# Minibinder designs against cytochrome c prime

The target was cytochrome c prime from Hyphomicrobiales.

Target sequence: MRKKLLLGTLFLMSATSLLAANDPIAQRKDILKEIGEVTKPVVGMLKGEVPFDRAKVDAALTAYADGIPKLPSLFPDDSKTGGKTEAKARIWDEKPKFEALFKKFGEDVKTTQGTITDVASLKANFPKVLGDCKSCHDDYREKH

Starting binder sequence: MTKKERMLRALREQRRRERRAGDRRNVRVLDEVIDRLERADVPDDDVVLYVNDAFSDVPNDEPTFNLSLDVFLNADDELKQDYMDYLLGPM

This is the structural model for those sequences.
Amino acid sequence: MRKKLLLGTLFLMSATSLLAANDPIAQRKDILKEIGEVTKPVVGMLKGEVPFDRAKVDAALTAYADGIPKLPSLFPDDSKTGGKTEAKARIWDEKPKFEALFKKFGEDVKTTQGTITDVASLKANFPKVLGDCKSCHDDYREKH
Amino acid sequence: MTKKERMLRALREQRRRERRAGDRRNVRVLDEVIDRLERADVPDDDVVLYVNDAFSDVPNDEPTFNLSLDVFLNADDELKQDYMDYLLGPM
Repeated sequence: MRKKLLLGTLFLMSATSLLAANDPIAQRKDILKEIGEVTKPVVGMLKGEVPFDRAKVDAALTAYADGIPKLPSLFPDDSKTGGKTEAKARIWDEKPKFEALFKKFGEDVKTTQGTITDVASLKANFPKVLGDCKSCHDDYREKH
Repeated sequence: MTKKERMLRALREQRRRERRAGDRRNVRVLDEVIDRLERADVPDDDVVLYVNDAFSDVPNDEPTFNLSLDVFLNADDELKQDYMDYLLGPM
């Protein structure tokens, strides 16, 4: 029984998957999407729309700590255009200033971890981290 | 009601809360943002972005951001969703 024709088809599918995995626009959007998803319930807690849940707050802060260090390298010069990017070209005109925002974001996450144990400490400490989201989006995210 | 009119209502409701709390700094910030929005000729779909930008043009500091959160998160569901889409959208 000769199965060599099936091997050729598998190689094509593997090559396609490898090319998709090298897409910095897709990678940064995936990280930021995850960060947004874990943040939504915490914002709900700030408003009293959902009960305070320390485990979800801690998980959100952990997701930020894990994702933020990966983000600066996902804006290479050849990713200014194309794909489904929402990033402004301005980033590449002032790259050190843009990268400094991620440094501040990471520092604010680190100082915030372990400080939130109830609604009062959530209201006192979490808005600083949300402010880091706004700071980047105000200057560097395309507005629709 | 337009988004502008509903946004002004949310801003004015927050200003009443800040007056009752005696927070004169926050009242001054809200006076400025309200005055800017009242004078603005902004497309209705851009009202939330306009107000977010106006809050960044007054002292761009943590207390002013916290005040803006109180405004947007106490607004009606449509305005709040517009704000959440901006704040938490990917790049």

Nothing was measured experimentally; all structures and binding effects were computational predictions.

## Binder helix 5 and the target surface around H137

Bearing D85E+Y86R, the binder was predicted to bind more strongly than the start, and this design became the template for further swaps. Binder D85 had only grazed target R141, whereas the longer E85 formed a salt bridge and a backbone hydrogen bond with it. Binder R86 gave up the tyrosine's packing on target H137 and its bonds to D138, reached the backbone of target E142, and sat near the like charge of R141. The salt bridge may have outweighed those costs, but neither swap was tested alone.

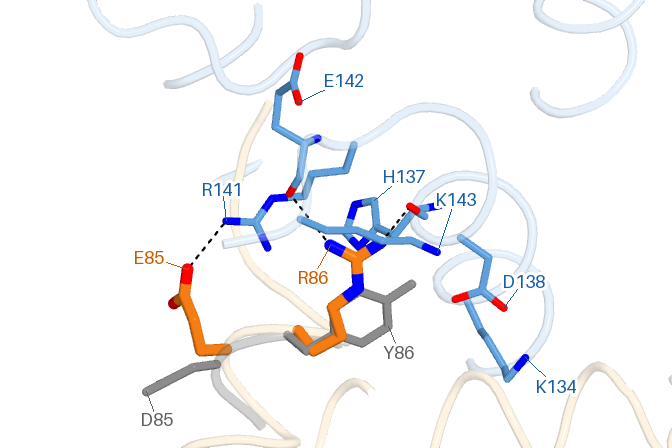
D85E+Y86R near target H137, D138, R141 and E142, with old side chains gray, new ones orange and target residues blue. In every panel, a dashed line is a polar contact in that particular model; the discussion ignores those that don't recur across predictions.

Per the model, R86L+L88F probably impaired recognition of the target severely. In the template, binder R86 had bonded to the backbone of target H137 and E142, and binder L88 had rested on target T39. No reliable bound arrangement emerged to show which change mattered.

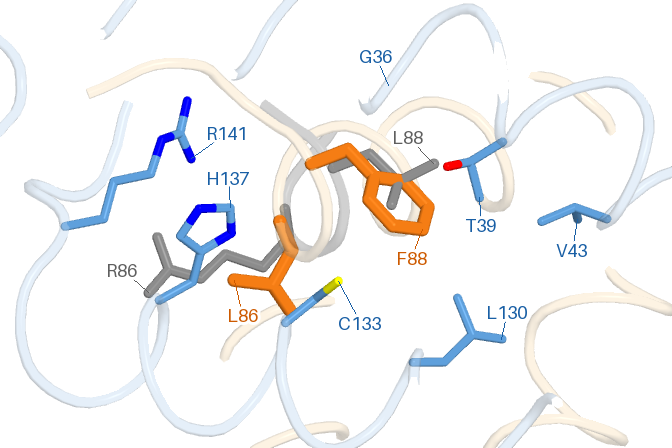
R86L+L88F with target T39, V43, H137 and R141.

When R86T+L88S was applied, contact with the target was expected to weaken greatly. This design could not be placed with confidence either. A small polar serine plausibly failed to replace the leucine's packing on target T39, though the threonine may also have contributed.

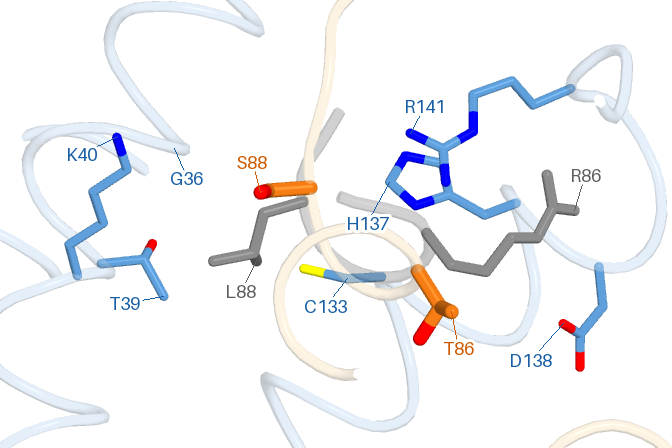
R86T+L88S with target T39, K40, H137 and D138.

Owing to K80I+E85Q+L87M, the modelled complex weakened. Binder I80 lay against target K47 but lost the lysine's salt bridge to target E49, and neutral Q85 kept only a backbone hydrogen bond with target R141. Binder M87 added contact with target L130, which apparently did not make up for the lost charge pairs.

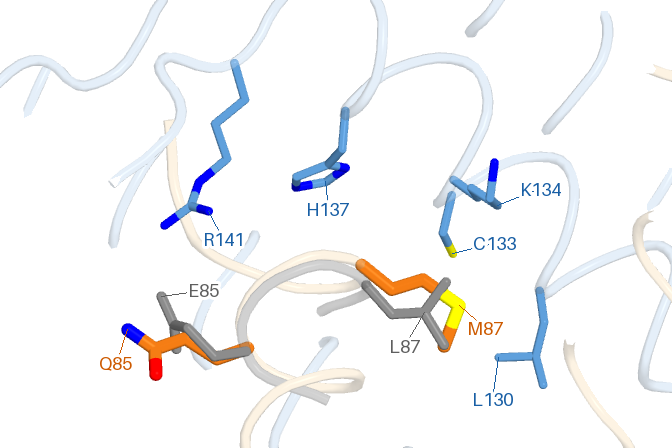
E85Q+L87M with target L130, K134, H137 and R141.

Bearing E85W+L88R, the binder was predicted to bind far less strongly, and its position became uncertain. Tryptophan could not keep the salt bridge to target R141, and arginine put a positive charge where leucine had met target T39, next to K40. Either could have been responsible.

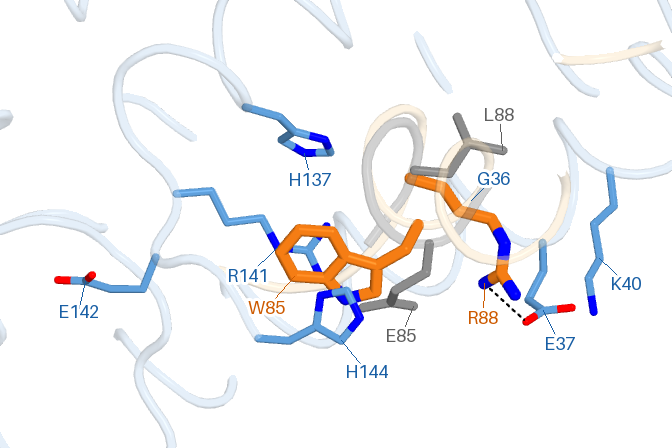
E85W+L88R with target G36, K40, H137 and R141.

## The patch at target P127 and L130, and the binder's tail

Per the model, L49F+L69K probably caused a large loss of recognition. Binder L49 had leaned on target K143, and binder L69 had covered target P127 and L130. A lysine would be costly to bury on that nonpolar patch, but without a dependable structure this remained an inference.

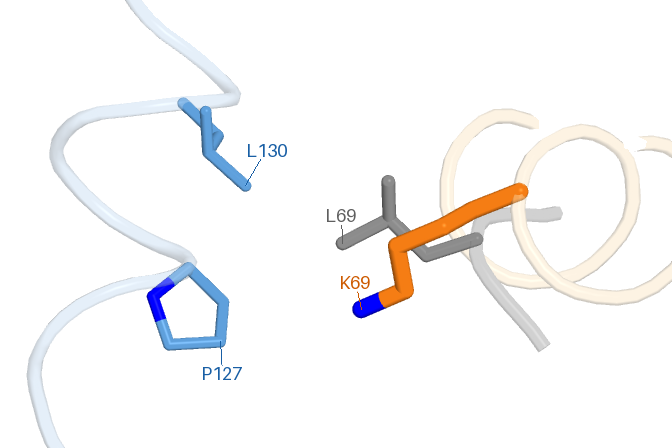
L69K with target P127 and L130.

With R86Y+P90D applied, binding was expected to persist about unchanged, and the template was kept. Binder Y86 regained its packing on target H137 and its hydrogen bond to target D138. Binder D90 added a salt bridge to target K29. Losses elsewhere, including binder M91's contact with target H137, may have offset these gains.

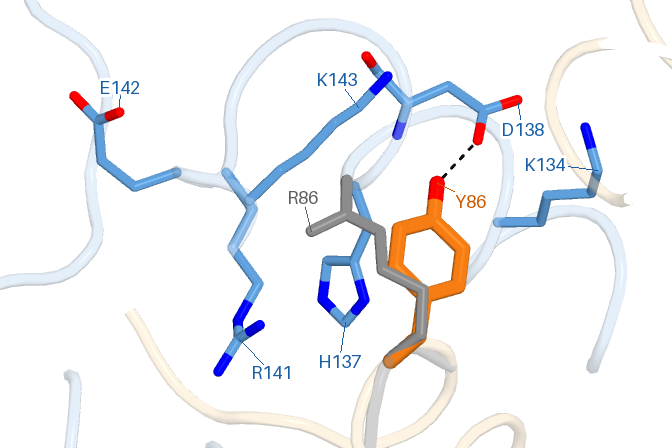
R86Y with target H137, D138 and R141.

Owing to F65H+P90K, the predicted complex weakened sharply and had no trustworthy geometry. Binder F65 had spread across target P127, L130, G131 and K134, a surface that probably suited the more polar histidine poorly. The other swap put a positive charge where binder P90 had touched target K29 and L32.

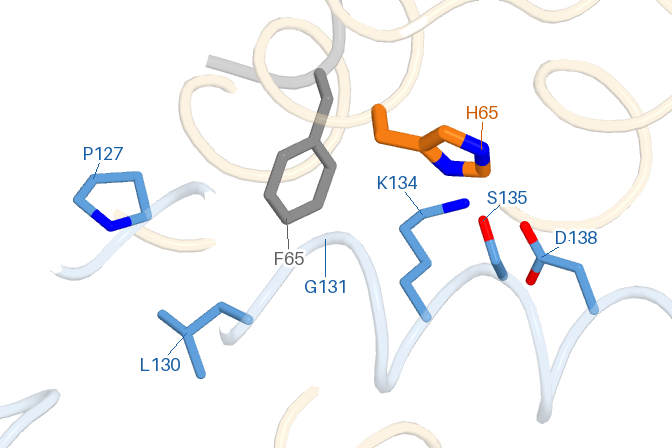
F65H with target P127, L130, G131 and K134.

Bearing M84I+G89N, the binder was computed to bind much less strongly. Binder M84 had lain against target K40 and V43, and the backbone of binder G89 had bonded to target H137. A branched side chain in the helix, or the loss of glycine's flexibility just after it, might have disturbed the tail, but no clear bound structure was available to check.

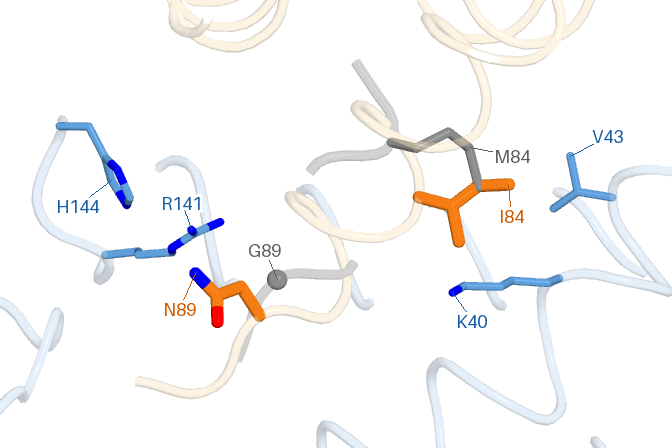
M84I+G89N with target K40, V43, R141 and H144.

## Around binder helix 4, from target K47 to K134

Per the model, S68M+A75S+K80Y probably enhanced recognition, and this design became the template, with D85E+Y86R still in place. Binder S68 and A75 had made no lasting target contact; M68 now packed against target K134, while S75 only brushed target K47. Binder Y80 traded the salt bridge to target E49 for packing on V43 and K47, and removed a positive charge beside K47. Covering the nonpolar stems of the target's lysines plausibly helped, though no swap was isolated.

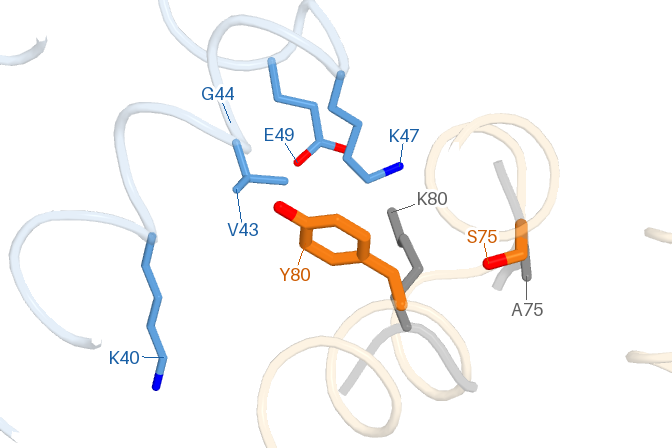
A75S+K80Y with target V43, K47 and E49.

When F65S+L69Y was applied, contact with the target was expected to weaken drastically. Serine removed the binder ring that had covered target P127 and L130, and tyrosine put a larger group on the same patch. Lost packing or crowding could explain the result, but the design's placement was too uncertain to tell.

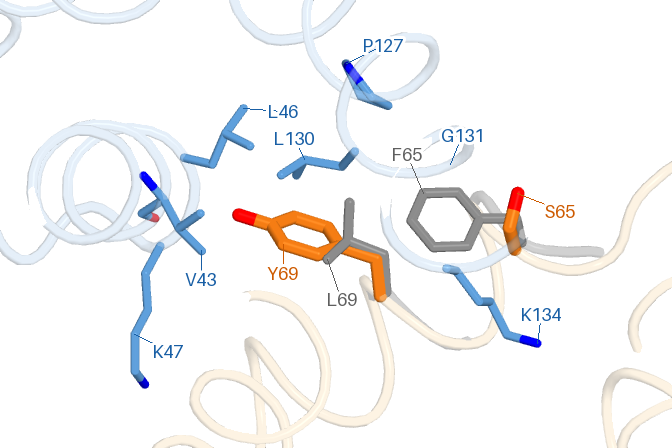
F65S+L69Y laid onto the earlier design's pose, with target V43, P127, L130 and K134.

## The binder's C-terminal end, near target L32 and T39

Owing to L88S+M91I, the modelled complex weakened greatly. Binder L88 had packed against target T39 and K40, whereas S88 merely skimmed target L32, G36 and H137. Binder I91 kept the backbone bonds to target E86 and A87 and reached F75, but lost the methionine's contacts with target C136 and Y140. Both sites may have been less well filled.

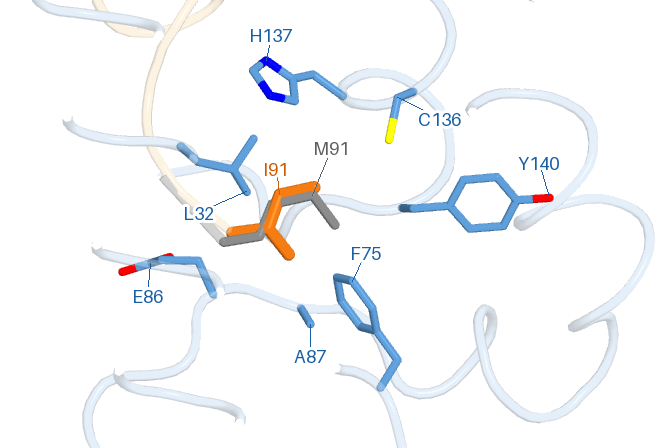
M91I with target L32, F75, A87, C136 and Y140.

Bearing L49D+G89E, the binder was predicted to bind less strongly. Binder D49 lost the leucine's contact with target K143. Binder E89 made a backbone hydrogen bond with target R141 instead of H137, and nearby binder residues 86, 90 and 91 lost backbone bonds. Neither new acid formed a salt bridge, despite the basic residues nearby.

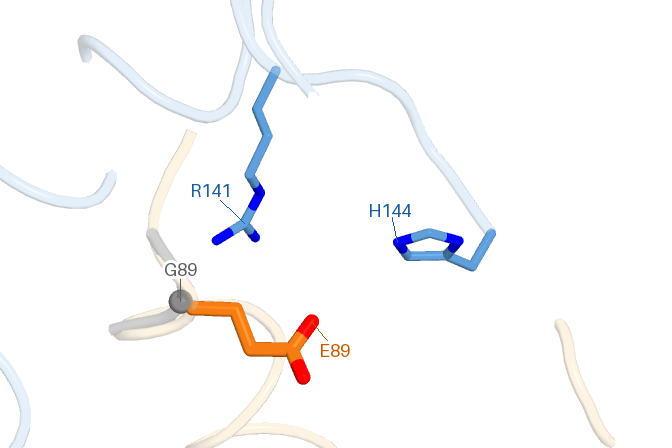
G89E with target R141 and H144.

Per the model, L88F+P90V probably impaired recognition severely. Binder F88 extended beyond target T39 and K40 to G36, V43 and L130, and binder V90 added target L32 and K33. However, binder M91 lost its contact with target H137 and its backbone bond to A87, and binder R86 lost its bond to target R141. The added bulk may have displaced the tail, so that touching more residues brought no net benefit.

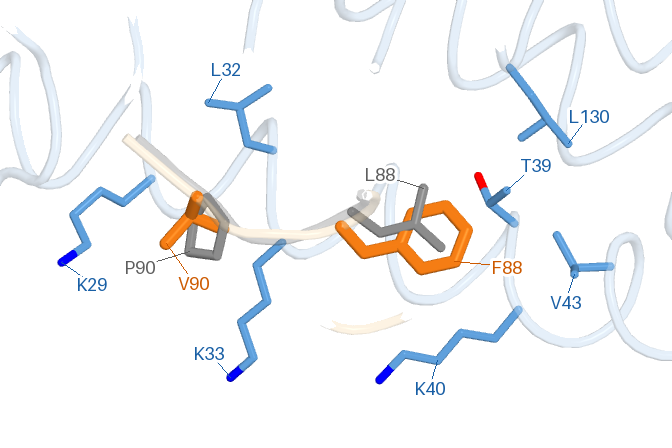
L88F+P90V with target K29, L32, T39, K40, V43 and L130.

## The aromatic contacts at target H137, L130 and V43

When E85D+R86Y was applied, contact with the target was expected to strengthen, and this design became the template. Binder E85 had by then only grazed target R141, as D85 did, so there was no salt bridge to lose. Binder Y86 packed against target H137 and K143 and hydrogen-bonded to D138. These swaps reversed the first design's, suggesting that the preferred pair depended on the rest of the interface.

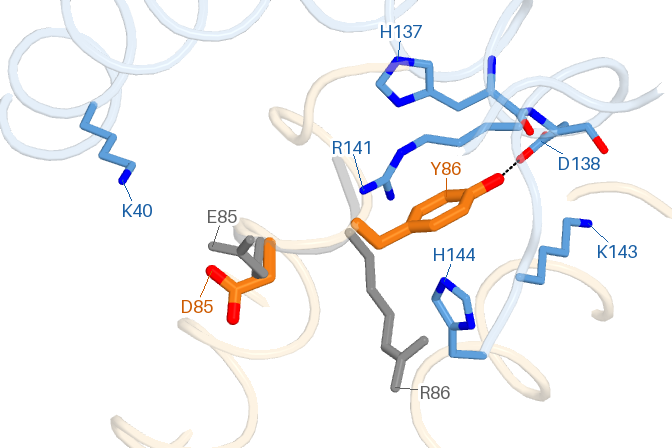
E85D+R86Y with target H137, D138, R141 and K143.

Owing to F65Y+Y80H, the predicted complex became far weaker. Binder Y65 kept the phenylalanine's packing and added hydrogen bonds to the backbone of target P127 and G131. Binder H80 still touched target K47 but no longer V43, and binder L73 and L88 lost interactions with target K47 and K40, respectively. Those losses, or the cost of burying a hydroxyl, may have outweighed the new bonds.

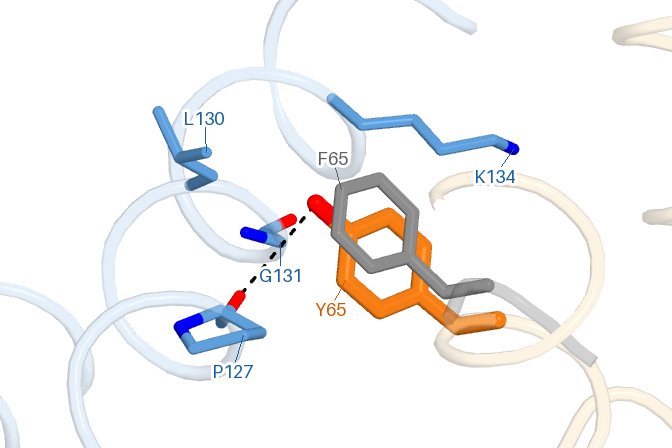
F65Y with target P127, L130, G131 and K134.

## The whole interface

The best design was the template left by E85D+R86Y. It differed from the start only by S68M+A75S+K80Y and was predicted to bind far better, with a confidently modelled interface.

Final binder sequence: MTKKERMLRALREQRRRERRAGDRRNVRVLDEVIDRLERADVPDDDVVLYVNDAFSDVPNDEPTFNLMLDVFLNSDDELYQDYMDYLLGPM

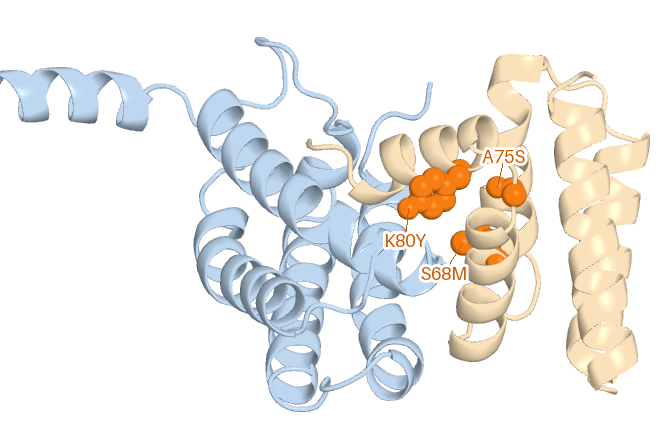
The final complex, with the target pale blue, the binder pale orange and the side chains that differ from the start as orange spheres.

The predictions favored nonpolar and aromatic packing, even against the target's lysines. Binder F65, M68 and L69 covered the patch from target P127 to K134, while binder L73, Y80 and M84 covered target V43, L46 and K47. In that setting they favored binder D85 with Y86, whose ring met target H137 and which hydrogen-bonded to target D138, as did the binder's polar N52 and S56. At the binder's C-terminal end they favored leucines at 87 and 88, glycine at 89, and a long, flexible methionine at 91 among target L32, C136 and Y140.

The predictions disfavored polar or charged replacements at binder 65 and 69, and changes that cost the tail its backbone hydrogen bonds. Every design that replaced binder L88, whether with a smaller, larger or charged residue, fared far worse. Because swaps always came in groups, each single-position preference remained an inference.